The starting design is an antibody Fv modelled against a GTP-binding protein from Gammaproteobacteria.

Target sequence: MAKIPREYLQKRECLGGLVVLMDIRHPLKDLDQQMIEWAVSADLPVMLLLTKADKLSQSARSKQVKMVREAILPFQGDIQVEAFSAQNKIGIDKLAAKLDSWFAPLFV

Starting design: VH: EVQLLESGGGLVQPGGSLRLSCAASGFDFRKYFMSWVRQAPGKGLELVSDIFSKSRNYATYYSDSVKDRFTISRDDSKNTLYLQMNSLRAEDTAVYYCTVLQNTYLAYWGQGTLVTVSS VL: DIQLTQSPSSLSASVGDRVTITCRASQSLSEILRRFLHWYQQKPGKAPKLLIYRASSLESGVPSRFSGSGSGTDFTLTISSLQPEDFATYYCQHKYGYLTTFGGGTKVEIK

Predicted structure:
């Protein structure tokens, strides 16, 4: 479950997006779906990070990512899904690029 | 309170056309995906079509039984969902329900409008 | 494509009885996919309404006598103590991506 820093909320009129962390083996639990629904209602783009991707083979990882992407097709909002493992550096560049895209308009 | 009010049903001959409307209120229609579900007399429920919101470029899905004959659309300025039904057949006879698609479940349902296709 | 078979197609029971309705999927549903199975109640002459979503979560306003459970291929809707207002047809439904499937329905008649 993603957290929003209190300092950010107190200082900010806008939030760039929400990153929701979920175990790649057990994604889209009820609380995960409630967080996505909240983010959509707040007009925030969402990135779903399927964590512990290093626990799965490349083939199993790809199947889980595809399954989650298909599962959220009927969900509202701007939702991106990526596998992630900080220890094995899986998905770090995609996370960084997504965060840059949320904040790029603020610097133009 | 969420309200969905269907209209446009009636008696039509095979090969004819009808346009169903669904007036929505009590929620921000622009943000929600919508569906049409039908129920033939004495039978079960069947998905007809889905339409996504503007943020998903109004993407659509049609069941195989209606593809190329029916067109789902929405007018967000009027909070109205539509179903254009062309080349109607006897098997299209059903009550047609307007529904709100929330994630993977149909959270809210209208009371339905009856379409009867017979000569 | 996943097909849903409900059983029984109809049943009669007395007020106060425990009633169980089964929805069987044509393929085993993974942990992800089982959360996309839902239940609806349709009273005679009325539209369906959402009863249980994500296999086991009760919709707001639904009495606690209703419960849902299941995994793999077998899913159940249980009414722990049948009431007269529970006379209705019950449908299960699954959606994955663009594909929506309904069960054939189970008609519950009160004595």
């Amino acid at each position: 479950m993603a957290k929003i820093p209190r300092e950010y909320l107190q200082k900010r009129e806008c939030l760039g997006g929400l990153v929701v962390l979920m175990d790649i083996r057990h994604p889209l639990k009820d609380l995960d779906q409630q967080m996505i629904e909240w983010a959509v209602s707040a007009d925030l783009p969402v990135m779903l990070l399927l964590t512990k991707a290093d626990k799965l083979s490349q083939s199993a990882r790809s199947k889980q990512v595809k399954m989650v992407r298909e599962a959220i097709l009927p969900f509202q909002g701007d939702i991106q899904v990526e596998a992630f493992s900080a220890q094995n550096k899986i998905g770090i560049d995609k996370l960084a690029a997504k965060l840059d895209s949320w904040f790029a308009p603020l610097f133009v | 309170e969420v309200q969905l009010l269907e209209s446009g049903g009636g008696l039509v001959q095979p090969g004819g056309s009808l346009r169903l409307s669904c007036a929505a209120s009590g929620f921000d229609f622009r943000k929600y995906f919508m569906s049409w579900v039908r129920q033939a007399p004495g039978k079960g429920l069947e998905l007809v079509s889905d339409i996504f919101s503007k943020s998903r470029n109004y993407a659509t899905y049609y069941s195989d039984s209606v593809k190329d004959r029916f067109t789902i659309s929405r007018d967000d300025s009027k909070n109205t969902l539509y179903l254009q039904m062309n080349s109607l057949r006897a098997e299209d006879t059903a009550v047609y329900y307007c529904t709100v698609l929330q994630n993977t479940y149909l959270a809210y349902w209208g009371q339905g409008t009856l379409v009867t296709v017979s000569s | 494509d996943i097909q849903l078979t409900q059983s029984p197609s109809s049943l009669s029971a007395s007020v106060g009885d425990r009633v169980t309705i089964t929805c069987r999927a044509s393929q085993s549903l993974s942990e992800i996919l089982r959360r996309f199975l839902h239940w609806y109640q349709q009273k005679p002459g009325k539209a369906p309404k959402l009863l249980i979503y994500r296999a086991s979560s009760l919709e707001s306003g639904v009495p606690s006598r209703f419960s849902g459970s299941g995994s793999g291929t077998d899913f159940t809707l249980t009414i722990s103590s049948l009431q007269p207002e529970d006379f209705a047809t019950y449908y299960c439904q699954h959606k994955y991506g663009y594909l929506t499937t309904f069960g054939g329905g189970t008609k519950v008649e009160i004595k």

Residues are numbered sequentially along each chain. VH grips the target's Leu73–Gly77 stretch and reaches Glu37 and Asp43, while VL lies across target His26–Gln33 and the helix bearing Met67, Glu70 and Ala71. All structures and binding outcomes here are predicted, and none has been measured. Each variant is made from, and compared with, the current lead.

Problem: What does VL R34I, in CDR-L1, do to the starting design?

Solution: It is expected to enhance affinity and becomes the current lead. Neither Arg nor Ile touches the target steadily, so direct contacts leave the gain unexplained. Elsewhere, VH Phe52 picks up target Pro74, and VL Arg35 slips off target Lys29.

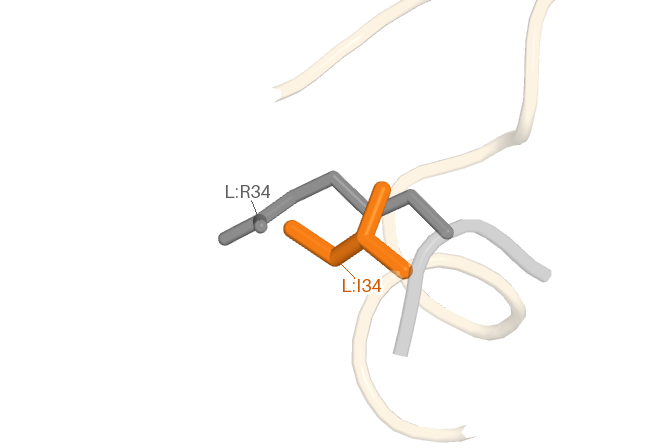
VL R34I, with the old side chain gray and the new orange; target residues, blue in these close-ups, are too distant to appear. Each close-up shows one of several predicted models, with close polar atoms joined by dashes; the discussion ignores those that don't recur across predictions.

Problem: How does VH F33W, in CDR-H1, fare?

Solution: It is predicted to diminish binding. Phe rests on target Pro74, Phe75 and Gln76. Trp trades Phe75 for Leu73 and hydrogen-bonds to Gln76, but VH Phe52 loses its packing and VH Arg56 its bond to the target's Phe75 backbone. The larger ring may crowd these neighbors.

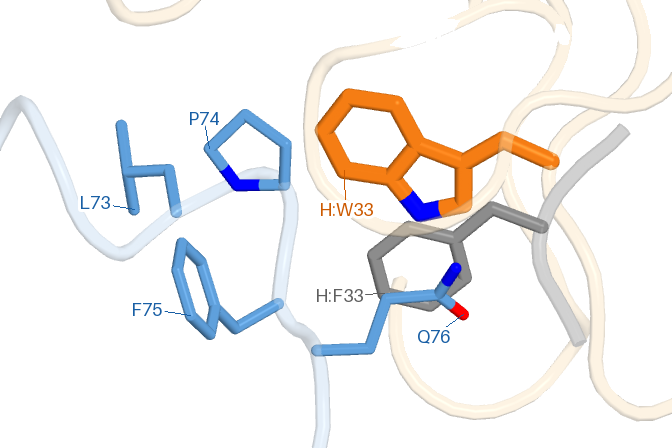
VH F33W beside target Leu73, Pro74, Phe75 and Gln76.

Problem: What follows from VH L101I/VL Y96V, which alters both CDR3 loops?

Solution: The pair is expected to reduce affinity. Ile lacks Leu's backbone hydrogen bond to target Gln76. Val only grazes target Glu70, whereas Tyr covered Glu70 and Ala71 and hydrogen-bonded to Glu70 and the Met67 backbone. Either loss could be responsible.

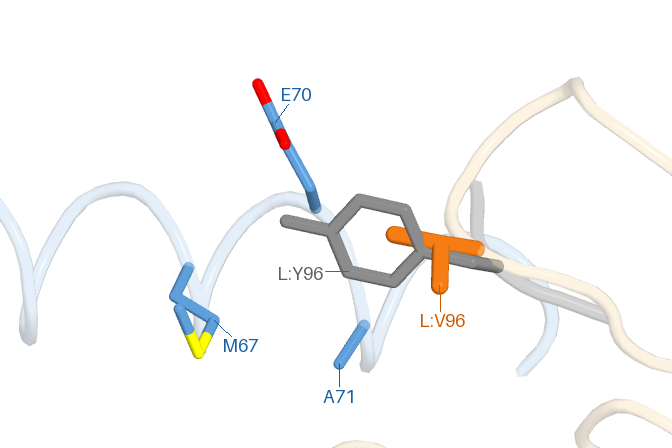
VL Y96V beside target Met67, Glu70 and Ala71.

Problem: What happens with VH R56L/VL I32R, in CDR-H2 and CDR-L1?

Solution: Predicted binding diminishes sharply, and no reliable complex emerges. Leu cannot replace Arg56's side-chain hydrogen bonds to the backbone of target Leu73, Phe75 and Gly77. Meanwhile, a charge replaces Ile32 against nonpolar target Pro27, Leu28 and Met67. Both are plausible causes.

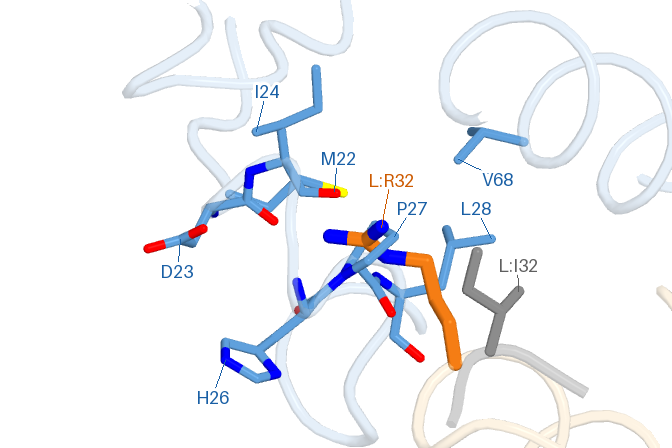
VL I32R, laid onto the earlier pose, near target Pro27 and Leu28.

Problem: What is the effect of VL R35Y, in CDR-L1?

Solution: This mutation is predicted to boost binding and is carried forward. Arg merely brushed the target. Tyr lies against target Lys29 and Asp30, its backbone hydrogen-bonds to Gln33, and neighboring VL Phe36 gains target Leu28. A flat ring probably settles here better than a flexible chain.

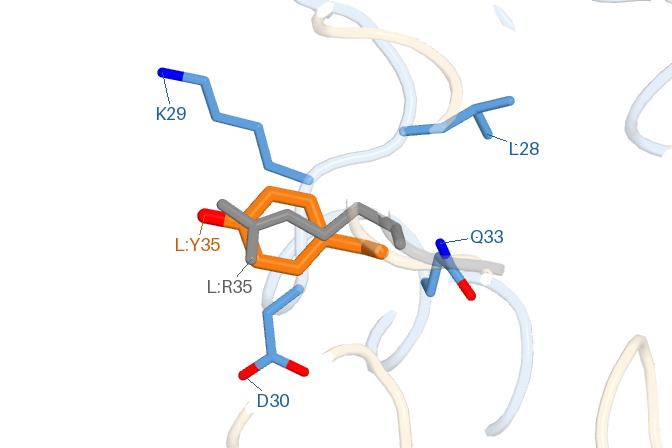
VL R35Y beside target Leu28, Lys29, Asp30 and Gln33.

Problem: How does VH N103W/VL F36M, in CDR-H3 and CDR-L1, compare?

Solution: It is expected to reduce affinity greatly. Trp keeps Asn's contacts with target Glu37 and Phe75 and adds Val40, but Met retains only Ala71 from Phe36's patch of target Leu28, Ala71 and Phe75. VL hydrogen bonds to target Asp30, Gln33 and Glu70 also vanish. Added bulk, the lost ring, or both may unseat VL.

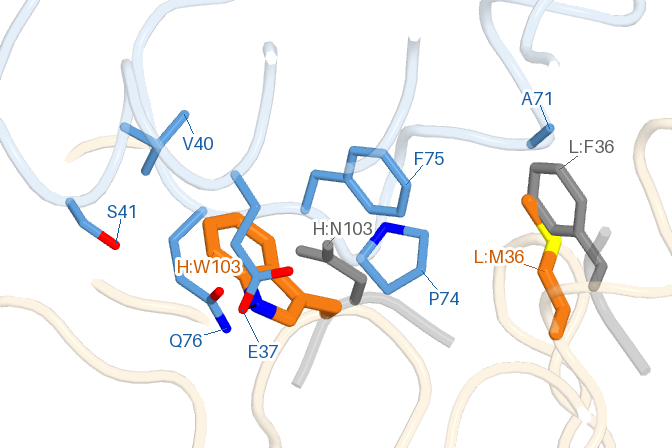
VH N103W/VL F36M near target Glu37, Val40, Ala71 and Phe75.

Problem: What comes of VL G97T, in CDR-L3?

Solution: Binding is predicted to diminish. Thr presses against target Glu70 and Leu73 but forfeits Gly's backbone-to-backbone hydrogen bond with Glu70. Its branched side chain may hold the two backbones apart.

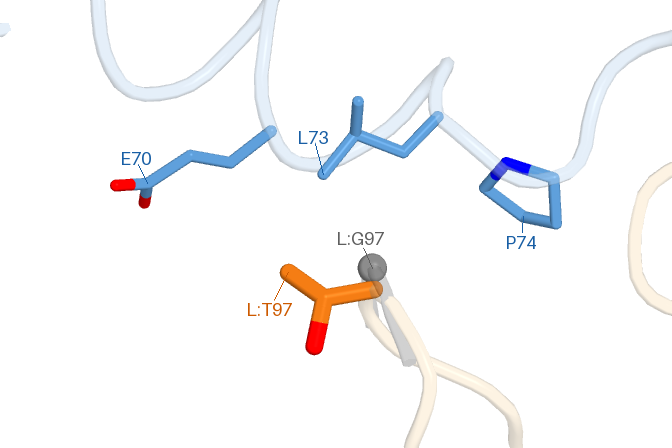
VL G97T beside target Glu70, Leu73 and Pro74.

Problem: What does VH F33P/VL I32V do in the CDR1 loops?

Solution: Expected affinity is about unchanged, so the current lead stays. Pro gives up target Pro74 and Phe75 but keeps Gln76, which gains nearby VH contacts. Val preserves Ile's packing against target Pro27 and Met67 and adds Val68. Gains and losses may cancel.

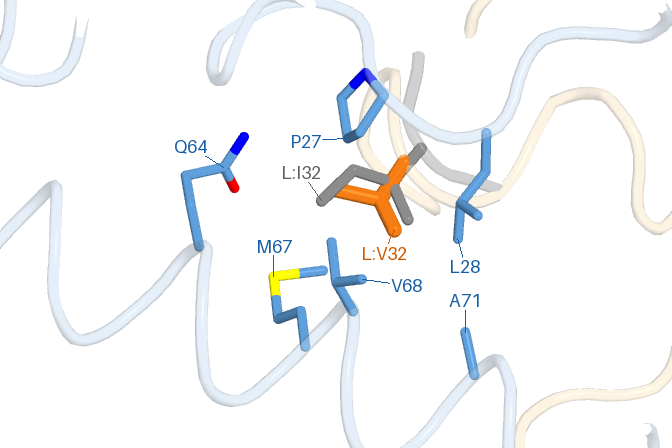
VL I32V near target Pro27, Met67 and Val68.

Problem: How does VH F52Y/VL R54Y, in the CDR2 loops, perform?

Solution: The variant is predicted to diminish binding severely and has no dependable docking arrangement. Phe52 lay against target Pro74, while Arg54 formed salt bridges with target Asp30 and Glu37. Neutral Tyr cannot make those bridges, although the added hydroxyl at VH 52 may also matter.

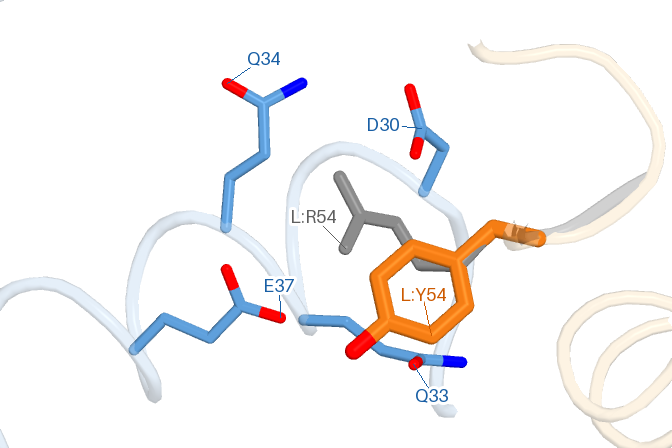
VL R54Y, laid onto the earlier pose, near target Asp30, Gln33 and Glu37.

Problem: What results from VH T104P, in CDR-H3?

Solution: A steep reduction in affinity is expected, with the Fv's placement left uncertain. Thr sat against target Phe75. Pro restricts the backbone and removes its amide hydrogen, which may distort the loop.

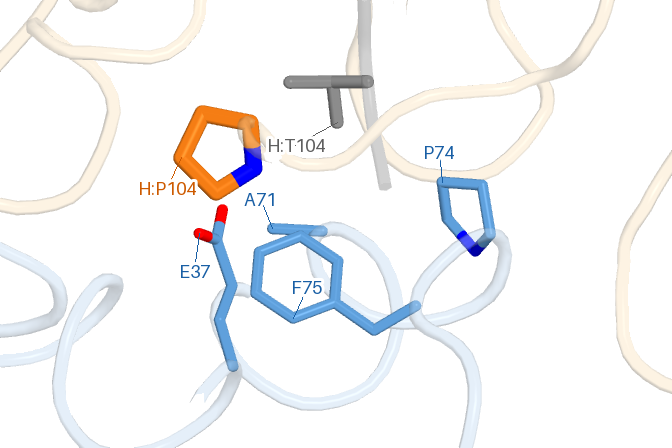
VH T104P, laid onto the earlier pose, near target Pro74 and Phe75.

Problem: What about VH D28T/Y105R, in CDR-H1 and CDR-H3?

Solution: The pair is expected to enhance affinity, and both mutations join the current lead. Arg turns Tyr's hydrogen bond with target Glu37 into a salt bridge, while VH 28 makes no lasting contact either way. Charge pairing is the likelier explanation, but neither mutation is tested alone.

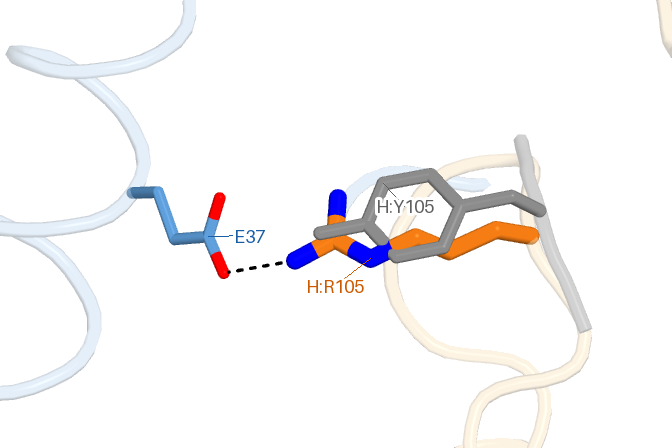
VH Y105R beside target Glu37.

Problem: How does VH F33Y/VL R54Y, in CDR-H1 and CDR-L2, turn out?

Solution: Predicted binding is greatly diminished, and the complex cannot be modelled reliably. Arg54's bridges to target Asp30 and Glu37 are again removed, making that mutation the shared suspect. Tyr33 could also fit poorly against target Pro74–Gln76.

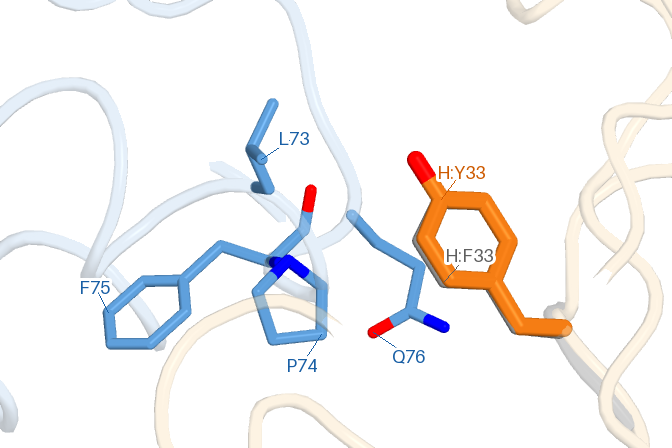
VH F33Y, laid onto the earlier pose, near target Leu73, Pro74, Phe75 and Gln76.

Problem: What does VH L101K, in CDR-H3, bring?

Solution: It is expected to reduce affinity drastically, leaving no trustworthy binding mode. Leu bonded to target Gln76 through its backbone, so contacts alone do not explain this. Its side chain may support the loop's shape in a way charged Lys cannot.

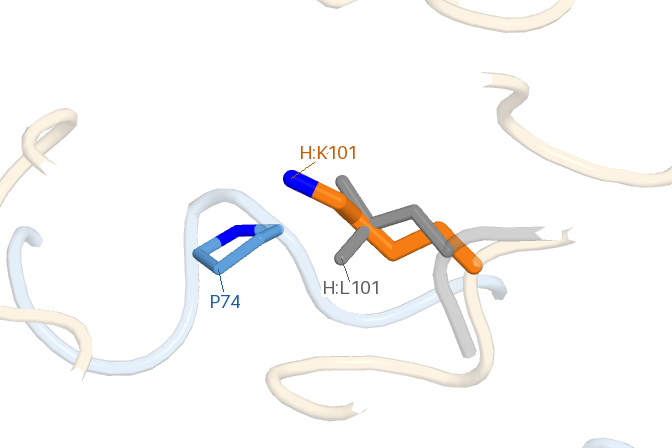
VH L101K, laid onto the earlier pose, near target Pro74.

Problem: What is the effect of VH K31T/Q102Y, in CDR-H1 and CDR-H3?

Solution: Together they are predicted to diminish binding markedly. Thr loses Lys's salt bridge with target Asp43. Tyr leans on target Ser41, whereas Gln only skimmed Glu37 and Gln76. The lost charge pair, the added bulk, or both may be at fault.

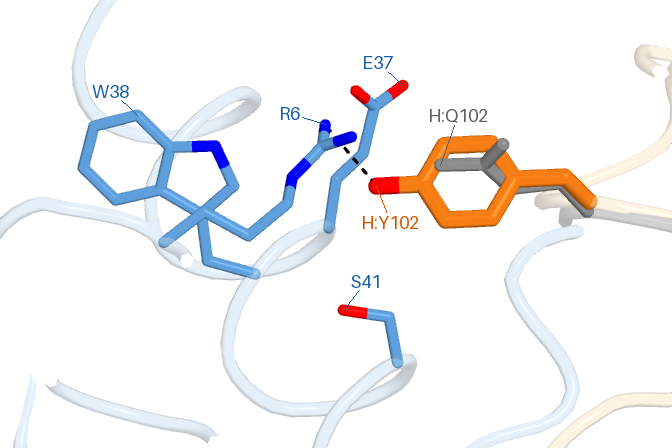
VH Q102Y, with the old binder laid onto the new pose, near target Glu37, Trp38 and Ser41.

Problem: How does VH N103Q/VL S57N, in CDR-H3 and CDR-L2, fare?

Solution: This variant is predicted to boost binding and takes over as the current lead. Gln keeps Asn's contacts with target Phe75 and Gln76, adding packing against Glu37 and a hydrogen bond to the Gln33 backbone. Asn57 hydrogen-bonds to target Asp30, which Ser scarcely reached. Longer polar side chains may help at either site.

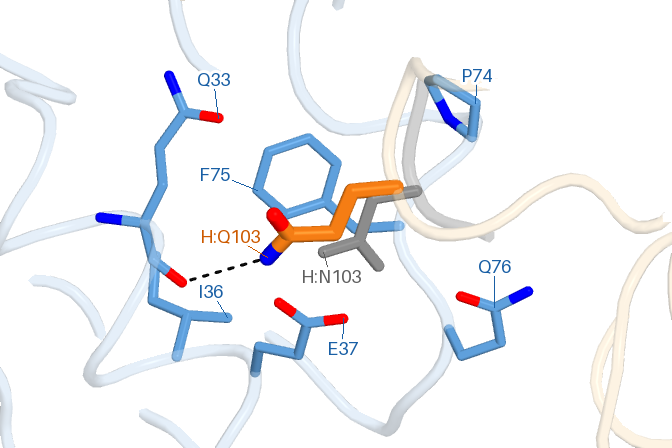
VH N103Q near target Gln33, Glu37, Phe75 and Gln76.

Problem: What happens with VL S30Y/Y96F, in CDR-L1 and CDR-L3?

Solution: Little change in affinity is expected, and the pair is not kept. Tyr30 packs against target Met67, which Ser only brushed. Phe96 loses the hydrogen bond to Met67's backbone but still covers target Met67, Glu70 and Ala71. The ring may matter more than the hydroxyl, unless Tyr30 compensates.

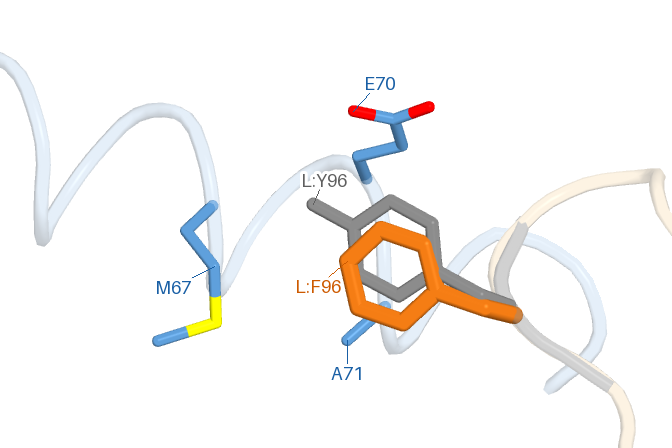
VL Y96F beside target Met67, Glu70 and Ala71.

Problem: What does VL G97S do in CDR-L3?

Solution: Predicted binding holds level, so Gly stays. Unlike Thr, Ser preserves the backbone bond with target Glu70, suggesting that a small, unbranched residue fits. Its added hydrogen bond to Glu70 brings no evident benefit.

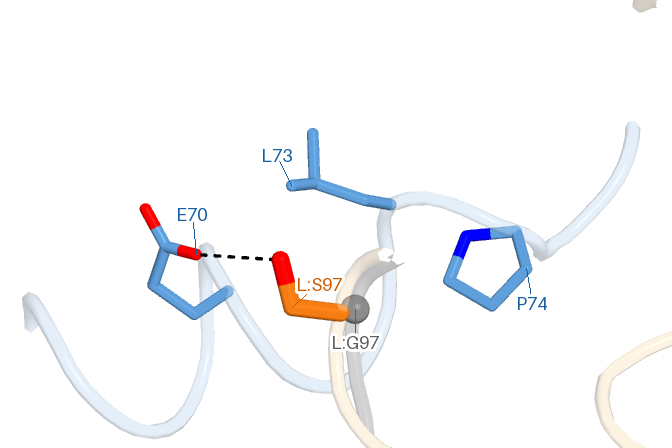
VL G97S beside target Glu70, Leu73 and Pro74.

Problem: What follows from VL R54L, in CDR-L2?

Solution: This mutation is expected to reduce affinity profoundly, and no credible complex forms. Arg bridged target Asp30 and Glu37 and rested on Gln33. Together with the R54Y variants, this isolated change suggests that the acidic patch needs a positive partner.

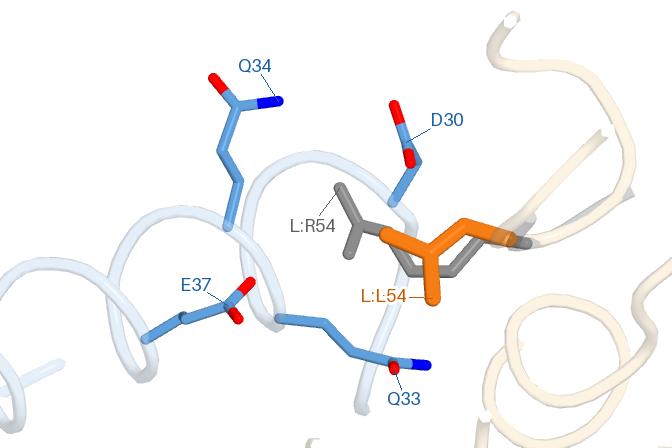
VL R54L, laid onto the earlier pose, near target Asp30, Gln33, Gln34 and Glu37.

The best design carries VH D28T/N103Q/Y105R and VL R34I/R35Y/S57N. Its interface is modelled with confidence, and it is predicted to bind far better than the start.

Final design: VH: EVQLLESGGGLVQPGGSLRLSCAASGFTFRKYFMSWVRQAPGKGLELVSDIFSKSRNYATYYSDSVKDRFTISRDDSKNTLYLQMNSLRAEDTAVYYCTVLQQTRLAYWGQGTLVTVSS VL: DIQLTQSPSSLSASVGDRVTITCRASQSLSEILIYFLHWYQQKPGKAPKLLIYRASNLESGVPSRFSGSGSGTDFTLTISSLQPEDFATYYCQHKYGYLTTFGGGTKVEIK

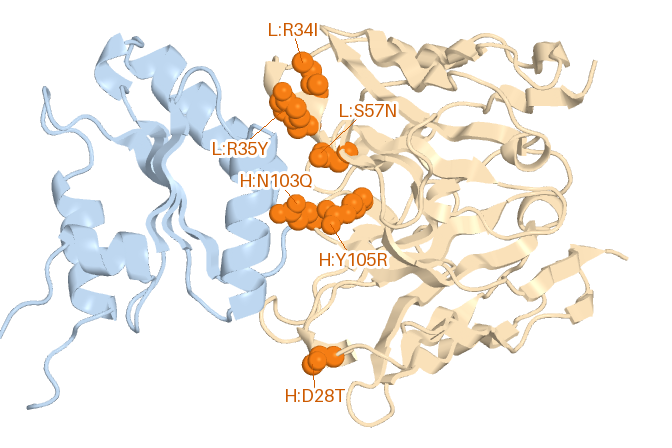
The final complex, with the target pale blue, the binder pale orange and side chains changed from the start as orange spheres.

The predictions favor positive charge facing target Asp30 and Glu37, most clearly VL Arg54, supported by VH Arg105 and polar VH Gln103 and VL Asn57. They also favor keeping VH Lys31 opposite target Asp43 and VH Arg56 along the target's Leu73–Gly77 backbone, although both are changed only in pairs.

For packing, they favor aromatic rings at VL 35, 36 and 96, against target Leu28–Asp30, Phe75 and the Met67–Ala71 helix, with Ile or Val at VL 32 and Gly or Ser at VL 97. Away from direct contact, Ile is preferred to Arg at VL 34. They argue against removing VL Arg54's charge, enlarging VH Phe33, placing Thr at VL 97, or replacing VH Leu101 with Lys or VH Thr104 with Pro.